A tryptophan lies at the centre of the site described here, set in a strand of the target with small and greasy residues around it. The target is a response regulator receiver protein from Desulfarculaceae, and the sequence shown may be only one domain of it. Proteins of this family typically relay signals in bacteria. The binder is a nanobody of 112 residues. Structures and binding effects alike are computed rather than measured: plausible as they may be, they remain predictions.

Target sequence: MYKVLLSTLRPQDLAGLAAGLEKDGRALLAWAQDEPETLTLAQELSPQLVVIDGRGREKQALGLVSKLLMVNAMINTAVVTAVDEEEFHETGEGLGILMPLSPAAGDEAAKALMDKLASVAGPPPA

Starting nanobody sequence: EVQLVESGGGLVQAGGSLRLSCVASGIDISDKQLAWYRQPPGNERDWVATIGPHGTLYADSVKGRFTVSRDNAKNTLYLQMNSLEPEDTATYYCWDIREGIWGQGTLVTVSS

The tryptophan is the target's W31. In the starting model, the nanobody's framework residues Y37 and W47 and its CDR3 residue I97 all pack against it. W47 also reaches the target's A30, L41 and L45, while I97 touches the target's A18. Next to this greasy centre runs a more polar edge. There Q33, in CDR1, hydrogen-bonds through its own backbone to the target's E22 and through its side chain to the backbone of the target's A27 and L29. T50, in CDR2, makes a side-chain hydrogen bond to the backbone of L29 as well. At the margins, the nanobody's L57 packs on the target's K3 and L28, W95 on P11, and R98 on A19. Two acidic residues of the nanobody, D46 and D60, lie near the target's E37 and E44, where like charges should repel.

Each design below is compared with the parent sequence, meaning the best design so far.

### L57Q + I97L

This design combines a CDR2 mutation, L57Q, with a CDR3 mutation, I97L, and the modelled interaction gets much weaker. In the parent sequence, L57 packs on the target's K3 and L28, and I97 on A18 and W31. The model finds no reliable placement for the variant, so no new contacts can be read. Glutamine is probably too polar to replace leucine's greasy contact, but the pair cannot be separated. The parent sequence stays as it is.

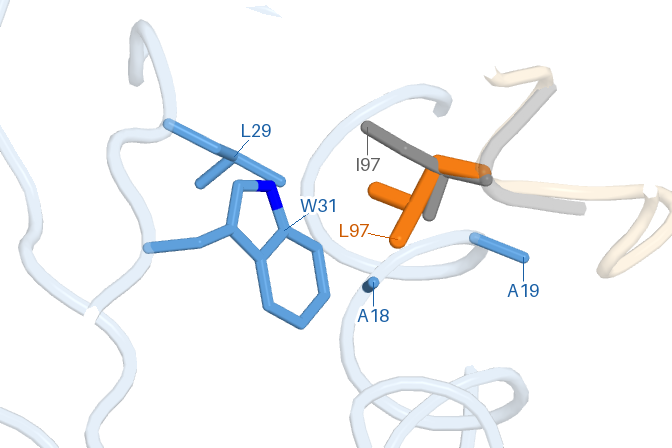
Close-up of I97L modelled onto the parent pose, with the old side chain in gray, the new one in orange, and the target's A18, A19, L29 and W31 in blue. These views use one predicted model apiece and draw its polar contacts as dashes; the text follows the consensus of the predictions, so the two can differ.

### G55V

G55V, in CDR2, also leaves the predicted interaction much weaker. G55 merely grazes the target's L28, so little direct contact is at stake. With valine in its place, the binding position is no longer predicted with any certainty. A likely reason is size: valine brings a branched side chain to a spot where glycine has none. The mutation is not kept.

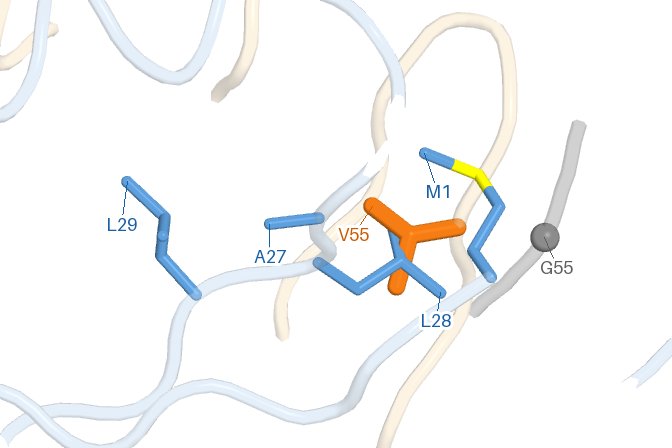
Close-up of G55V modelled onto the parent pose, with the target's M1, A27, L28 and L29.

### Q33Y + T56F

Here Q33Y in CDR1 is joined by T56F in CDR2, and much weaker binding is predicted. Q33 holds the polar edge, with its backbone bond to the target's E22 and its side-chain bonds to the backbone of A27 and L29, whereas T56 only brushes L28. Both replacements are large and aromatic, and the model cannot place the result dependably. Tyrosine's bulk may not fit where the slimmer glutamine does, though T56F could share the blame. The parent sequence is unchanged.

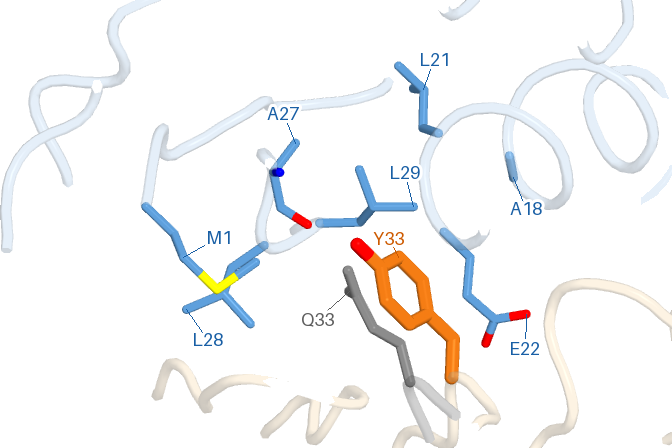
Close-up of Q33Y modelled onto the parent pose, with the target's M1, A18, L21, E22, A27, L28 and L29.

### H54D + I97V

With H54D in CDR2 and I97V in CDR3, the modelled interaction gets stronger. At position 54, aspartate touches the target's M1 as lightly as histidine does. At position 97, the shorter valine keeps its packing on W31 but gives up A18. The nanobody's D96 now comes near the target's E22, an unfavourable pairing of like charges. The contacts therefore do not explain the gain, and neither mutation can claim it alone. Both are carried forward into the new parent sequence.

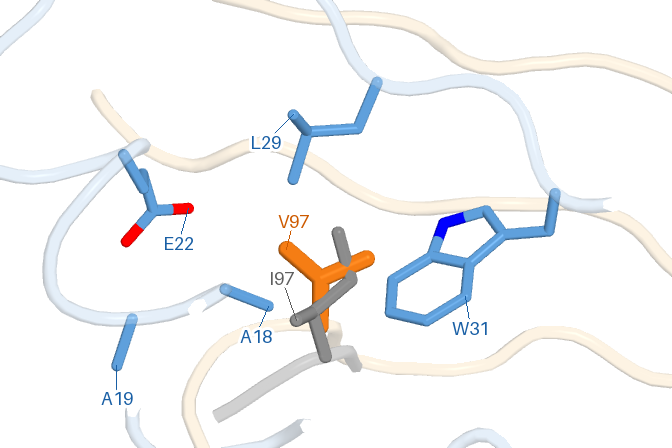
Close-up of I97V, with the target's A18, A19, E22, L29 and W31.

### G100A

G100A adds a single methyl group in CDR3, and the modelled interaction stays about the same. G100 has no steady contact with the target, and alanine gains only a faint touch on Q12. Nearby, the nanobody's R98 loses its packing on the target's E22. Alanine is probably small enough to be tolerated here without adding anything useful. The parent sequence keeps its glycine.

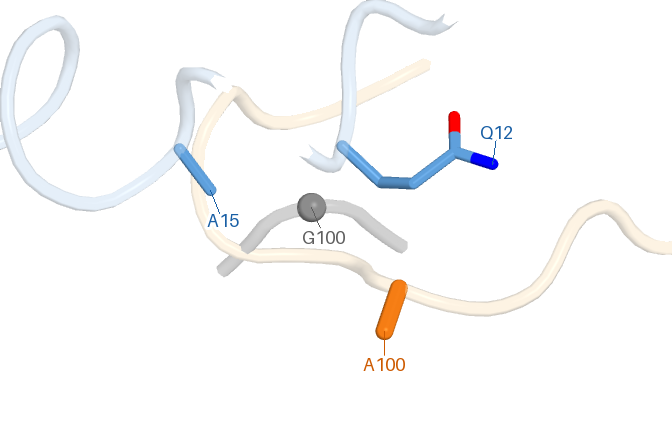
Close-up of G100A, with the target's Q12 and A15.

### Q33H + W95L

Q33H, in CDR1, is paired with W95L, in CDR3, and the predicted binding becomes much weaker. The parent sequence uses Q33 for its hydrogen bonds to the target's E22, A27 and L29, and W95 for packing on P11 and W31. No trustworthy arrangement emerges for the variant. Leucine offers less surface than tryptophan and no aromatic ring, which may cost packing, but this design cannot show which mutation does the harm. Neither is kept.

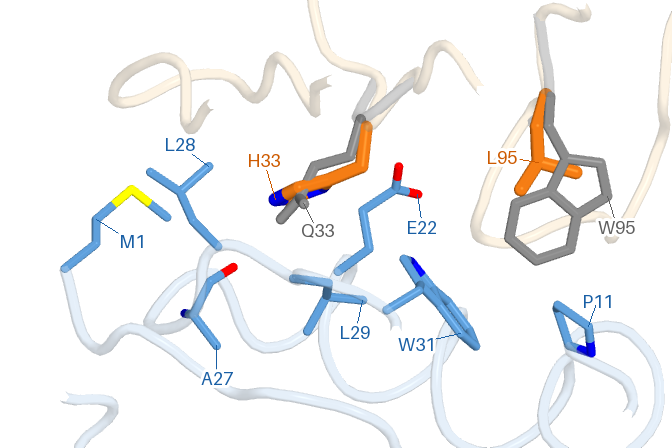
Close-up of Q33H and W95L modelled onto the parent pose, with the target's M1, P11, E22, A27, L28, L29 and W31.

### D54L

D54L replaces an acidic CDR2 residue with a greasy one, and the modelled interaction gets much weaker. D54 does little more than graze the target's M1. Leucine packs on K3, L28 and L45, which looks like a gain, yet the whole nanobody settles in a different position. Leucine's greasy side chain may favour that other placement, at the expense of the original one. The aspartate remains.

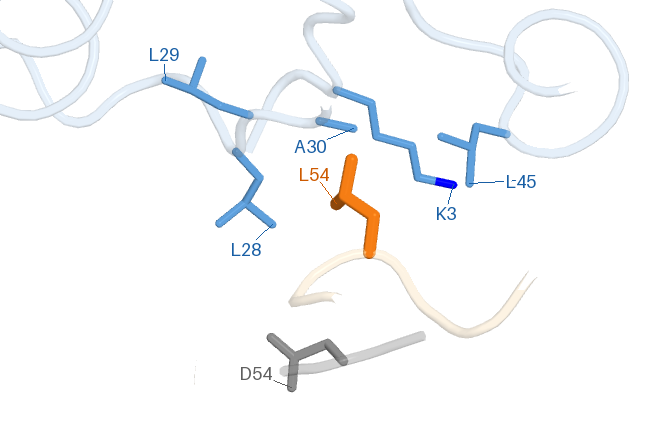
Close-up of D54L with the parent binder superposed, showing the target's K3, L28, L29, A30 and L45.

### G52L + V97I

G52L, in CDR2, is combined with V97I, which restores the starting residue in CDR3. Much weaker binding is again the prediction. G52 hardly meets the target's L28, while L52 packs on L45. Position 97 holds on to W31 and adds P11. Even so, the nanobody is placed differently, and the extra packing does not make up for the change. Leucine's added bulk at position 52 is a possible cause, though the two mutations are not tested apart. The parent sequence stands.

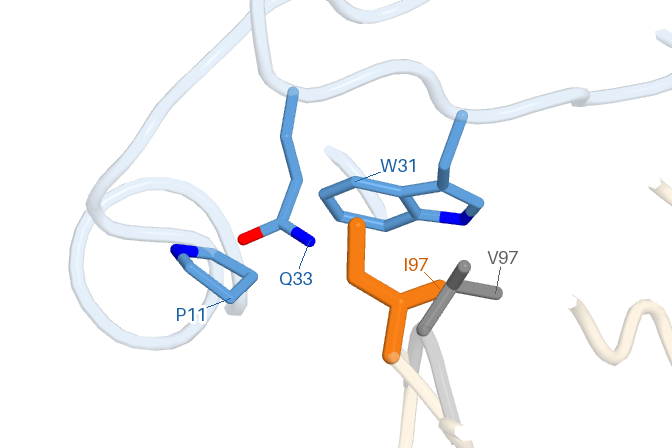
Close-up of V97I with the parent binder superposed, showing the target's P11, W31 and Q33.

### S30D + G100F

S30D in CDR1 and G100F in CDR3 together make the modelled interaction much weaker. Neither S30 nor G100 has a steady contact with the target, so no lost contact accounts for the result. The model also gives no dependable position for the variant. Phenylalanine is far larger than glycine and may crowd the loop, but a contribution from the new charge at position 30 cannot be excluded. Both mutations are dropped.

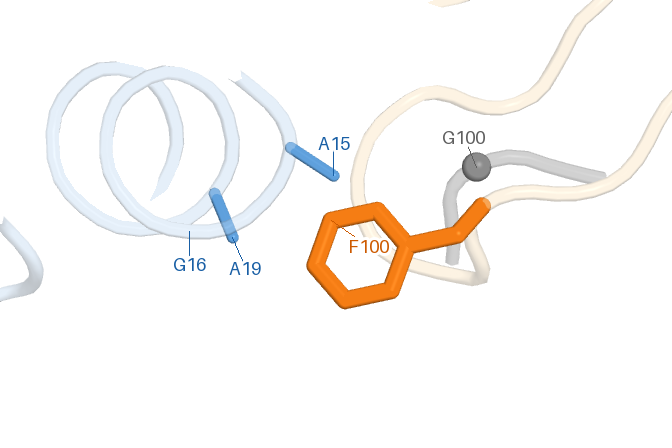
Close-up of G100F modelled onto the parent pose, with the target's A15, G16 and A19.

### E99D

E99D shortens an acidic side chain in CDR3, and the predicted interaction is essentially unchanged. Neither glutamate nor aspartate makes a steady contact with the target here. The charge is also the same, so a neutral result is unsurprising. The parent sequence keeps E99.

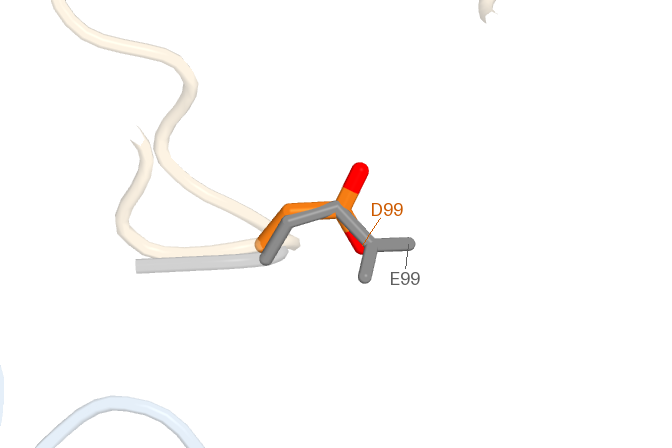
Close-up of E99D, where no target residue is near enough to be drawn.

### R98L

R98L removes a positive charge from CDR3, and the modelled interaction gets much weaker. In the parent sequence, R98 packs on the target's A19 and E22 and forms a salt bridge with E22. Leucine has no charge and cannot form that bridge, which probably explains much of the loss. How the variant would sit on the target remains unclear. The arginine stays.

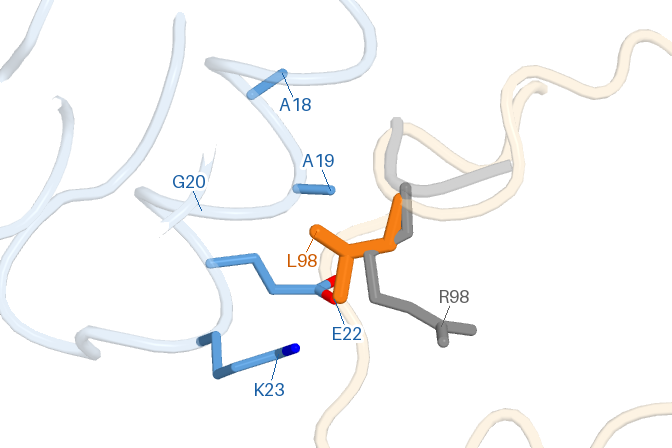
Close-up of R98L modelled onto the parent pose, with the target's A18, A19, G20, E22 and K23.

### V97G

V97G strips the side chain from the centre of CDR3, and much weaker binding is predicted. V97 packs on the target's W31, whereas glycine only grazes A15 and A18. The neighbouring R98 loses its salt bridge with E22 and ends up near K23, where two positive charges meet. Without a side chain, position 97 can no longer cover the tryptophan, and that is the likeliest root of the trouble. Valine is retained.

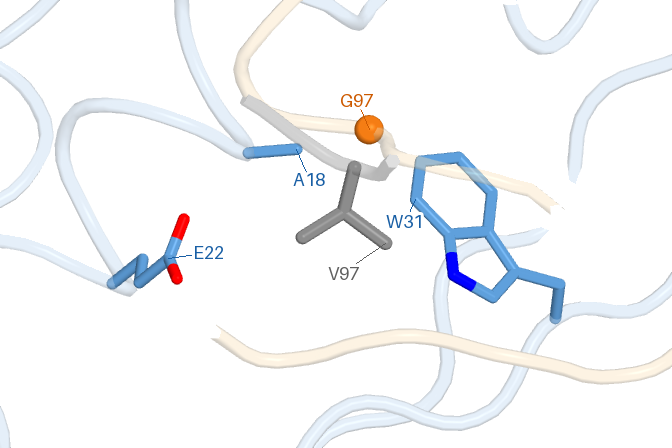
Close-up of V97G, with the target's A18, E22 and W31.

### Q33H

Q33H is now made alone, and the modelled interaction still becomes much weaker. The glutamine's bonds to the target's E22, A27 and L29 are those of the parent sequence, and no reliable set of contacts replaces them. Histidine can also form hydrogen bonds, but its ring differs in shape from glutamine's flexible chain and may not suit the same spot. This mutation is therefore harmful by itself in the predictions, while the separate effect of W95L stays unknown. Q33 is kept.

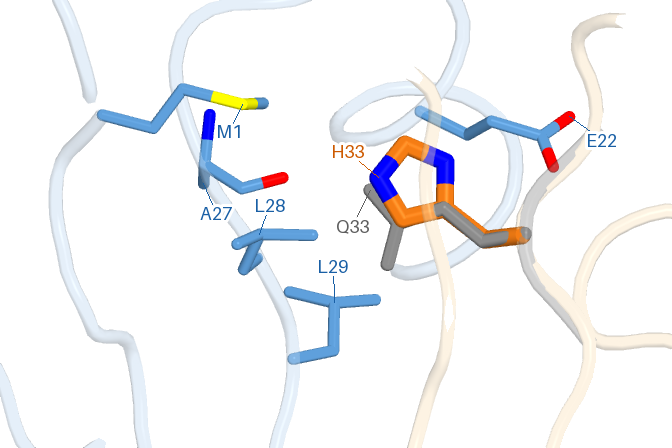
Close-up of Q33H modelled onto the parent pose, with the target's M1, E22, A27, L28 and L29.

### T50K + D54W

T50K and D54W change two CDR2 positions at once, and the predicted interaction gets much weaker. T50 gives up its side-chain hydrogen bond to the backbone of the target's L29. In exchange, K50 forms a salt bridge with E37 and packs on L41, while W54 bonds to the L29 backbone and packs on A30 and L45. These contacts look attractive singly, but they belong to a different placement of the nanobody. The two large side chains may force that shift, and their effects cannot be told apart. The parent sequence is unchanged.

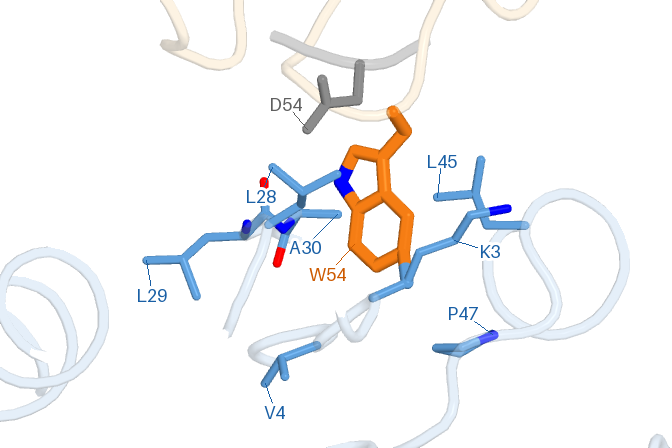
Close-up of D54W with the parent binder superposed, showing the target's K3, V4, L28, L29, A30, L45 and P47.

### G100E

G100E brings a long, charged side chain into CDR3, and the modelled interaction gets much weaker. G100 makes no steady contact, so nothing obvious is lost, and the variant's position cannot be predicted with any assurance. Alanine is neutral at this position, which suggests that glutamate's greater size, its charge, or both are the problem. Glycine stays.

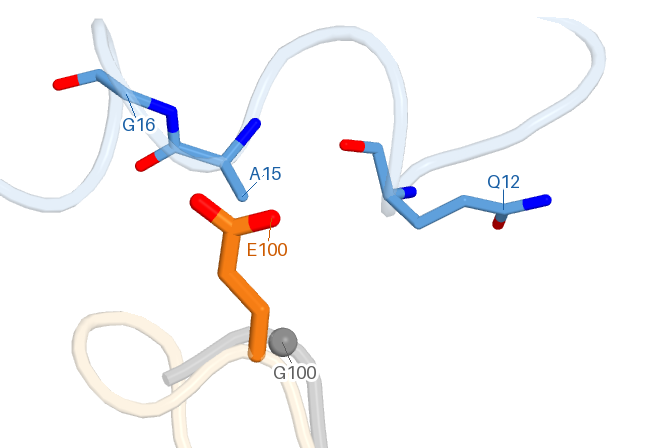
Close-up of G100E modelled onto the parent pose, with the target's Q12, A15 and G16.

### G52R

G52R puts a long, positively charged side chain in CDR2. Binding is predicted to be much weaker. The glycine only skims the target's L28, and no dependable contacts appear for arginine. As its direct contact is so slight, the likelier difficulty is finding room for a large side chain. The mutation is not carried forward.

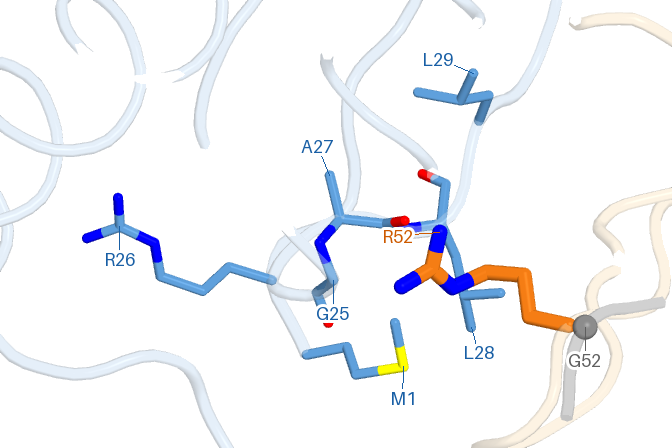
Close-up of G52R modelled onto the parent pose, with the target's M1, G25, R26, A27, L28 and L29.

### Q33I

Q33I swaps the polar CDR1 residue for a greasy one, and the modelled interaction gets much weaker. Isoleucine's side chain cannot form the hydrogen bonds that glutamine makes to the backbone of the target's A27 and L29. That loss is a plausible reason for the result, although the variant's own contacts are not reliably predicted. Q33 remains in the parent sequence.

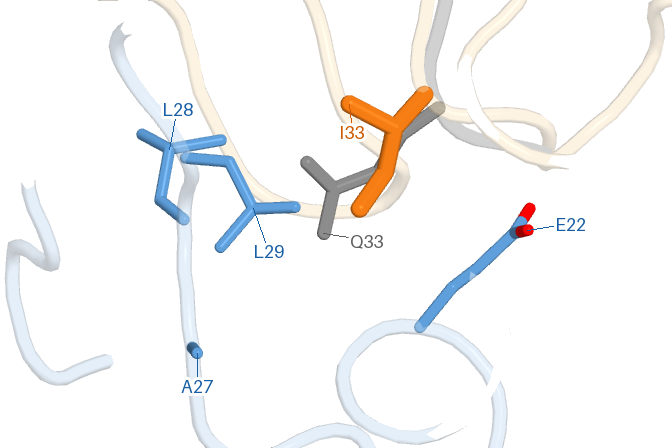
Close-up of Q33I, with the target's E22, A27, L28 and L29.

### V97M

V97M lengthens the central CDR3 side chain, and a much weaker interaction is predicted. Methionine actually touches more of the target than valine does, packing on A18 and L29 as well as W31. D96 also moves away from E22, which should help if anything. Against this, Q33 no longer packs on E22. The longer side chain perhaps disturbs its surroundings, but the contacts only partly explain so large a loss. Valine stays.

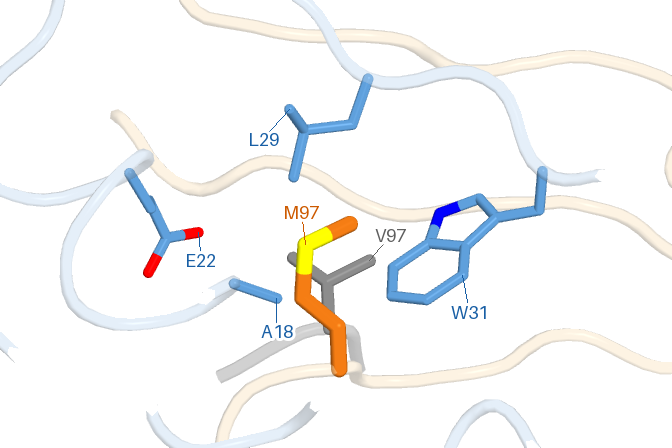
Close-up of V97M, with the target's A18, E22, L29 and W31.

### K32R

K32R exchanges one positively charged CDR1 residue for another, and the modelled interaction gets stronger. Lysine and arginine both barely reach the target's E22, so the differences lie elsewhere. V97 now packs on E22, R98 on K23, and the framework residue W102 on P11. D96 is no longer close to E22, which may ease a repulsion. In return, D60 loses a backbone hydrogen bond to the target's E44, and R98 its packing on A19. Why so mild a mutation shifts these contacts is not evident. K32R is carried forward.

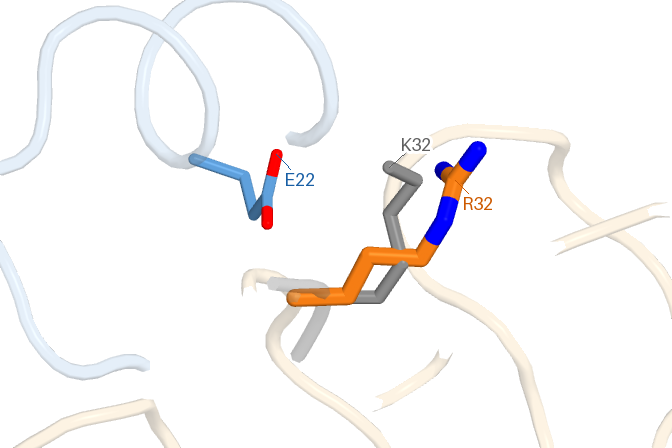
Close-up of K32R, with the target's E22.

### What this target wants from a binder

The last design is the best overall. It carries K32R, H54D and I97V, and its predicted interaction is far stronger than that of the starting nanobody.

Final nanobody sequence: EVQLVESGGGLVQAGGSLRLSCVASGIDISDRQLAWYRQPPGNERDWVATIGPDGTLYADSVKGRFTVSRDNAKNTLYLQMNSLEPEDTATYYCWDVREGIWGQGTLVTVSS

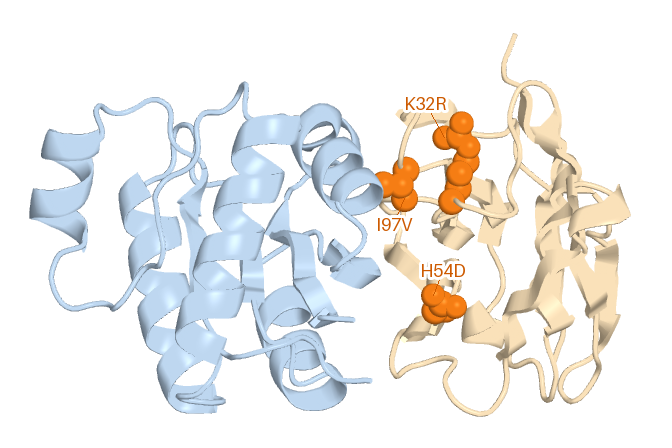
The whole final complex, with the target in pale blue, the binder in pale orange, and the side chains that differ from the start as orange spheres.

The predictions favor a binder that covers the target's W31 with greasy side chains of the right size while holding the neighbouring edge with polar ones. Position 97 sits at the heart of this. Valine is the best choice seen there: glycine leaves the tryptophan uncovered, and methionine does worse despite touching more. Isoleucine and leucine were replaced or tried only alongside other mutations, so the case against them is less certain. W47 and Y37 also cover W31 in the final model, but neither is varied.

At position 33 the predictions favor glutamine, whose side chain bonds to the backbone of A27 and L29. Histidine and isoleucine each fail alone, and tyrosine fails in company with T56F. Position 98 favors arginine, which pairs with the target's E22, and leucine is a poor substitute. Arginine is also preferred to lysine at position 32, for reasons the contacts leave open.

Around the rim, L57 packs on K3 and L28, W95 on P11, and T50 bonds to the L29 backbone. All three seem worth keeping, though each is changed only together with another residue. Aspartate at position 54 arrives alongside I97V, so its own benefit is unproven, but replacing it with leucine is clearly unfavourable in the predictions.

What to avoid is mostly bulk in tight places. Valine at position 55 and arginine at position 52 are both predicted to be harmful, and position 100 accepts alanine but not glutamate. Extra acidic groups near the target's E22, E37 and E44 also look unwise on grounds of charge, although no design tests this directly. Finally, new contacts are a poor guide when the whole binder moves to make them: several designs here gain packing or even a salt bridge and are still predicted to bind much more weakly.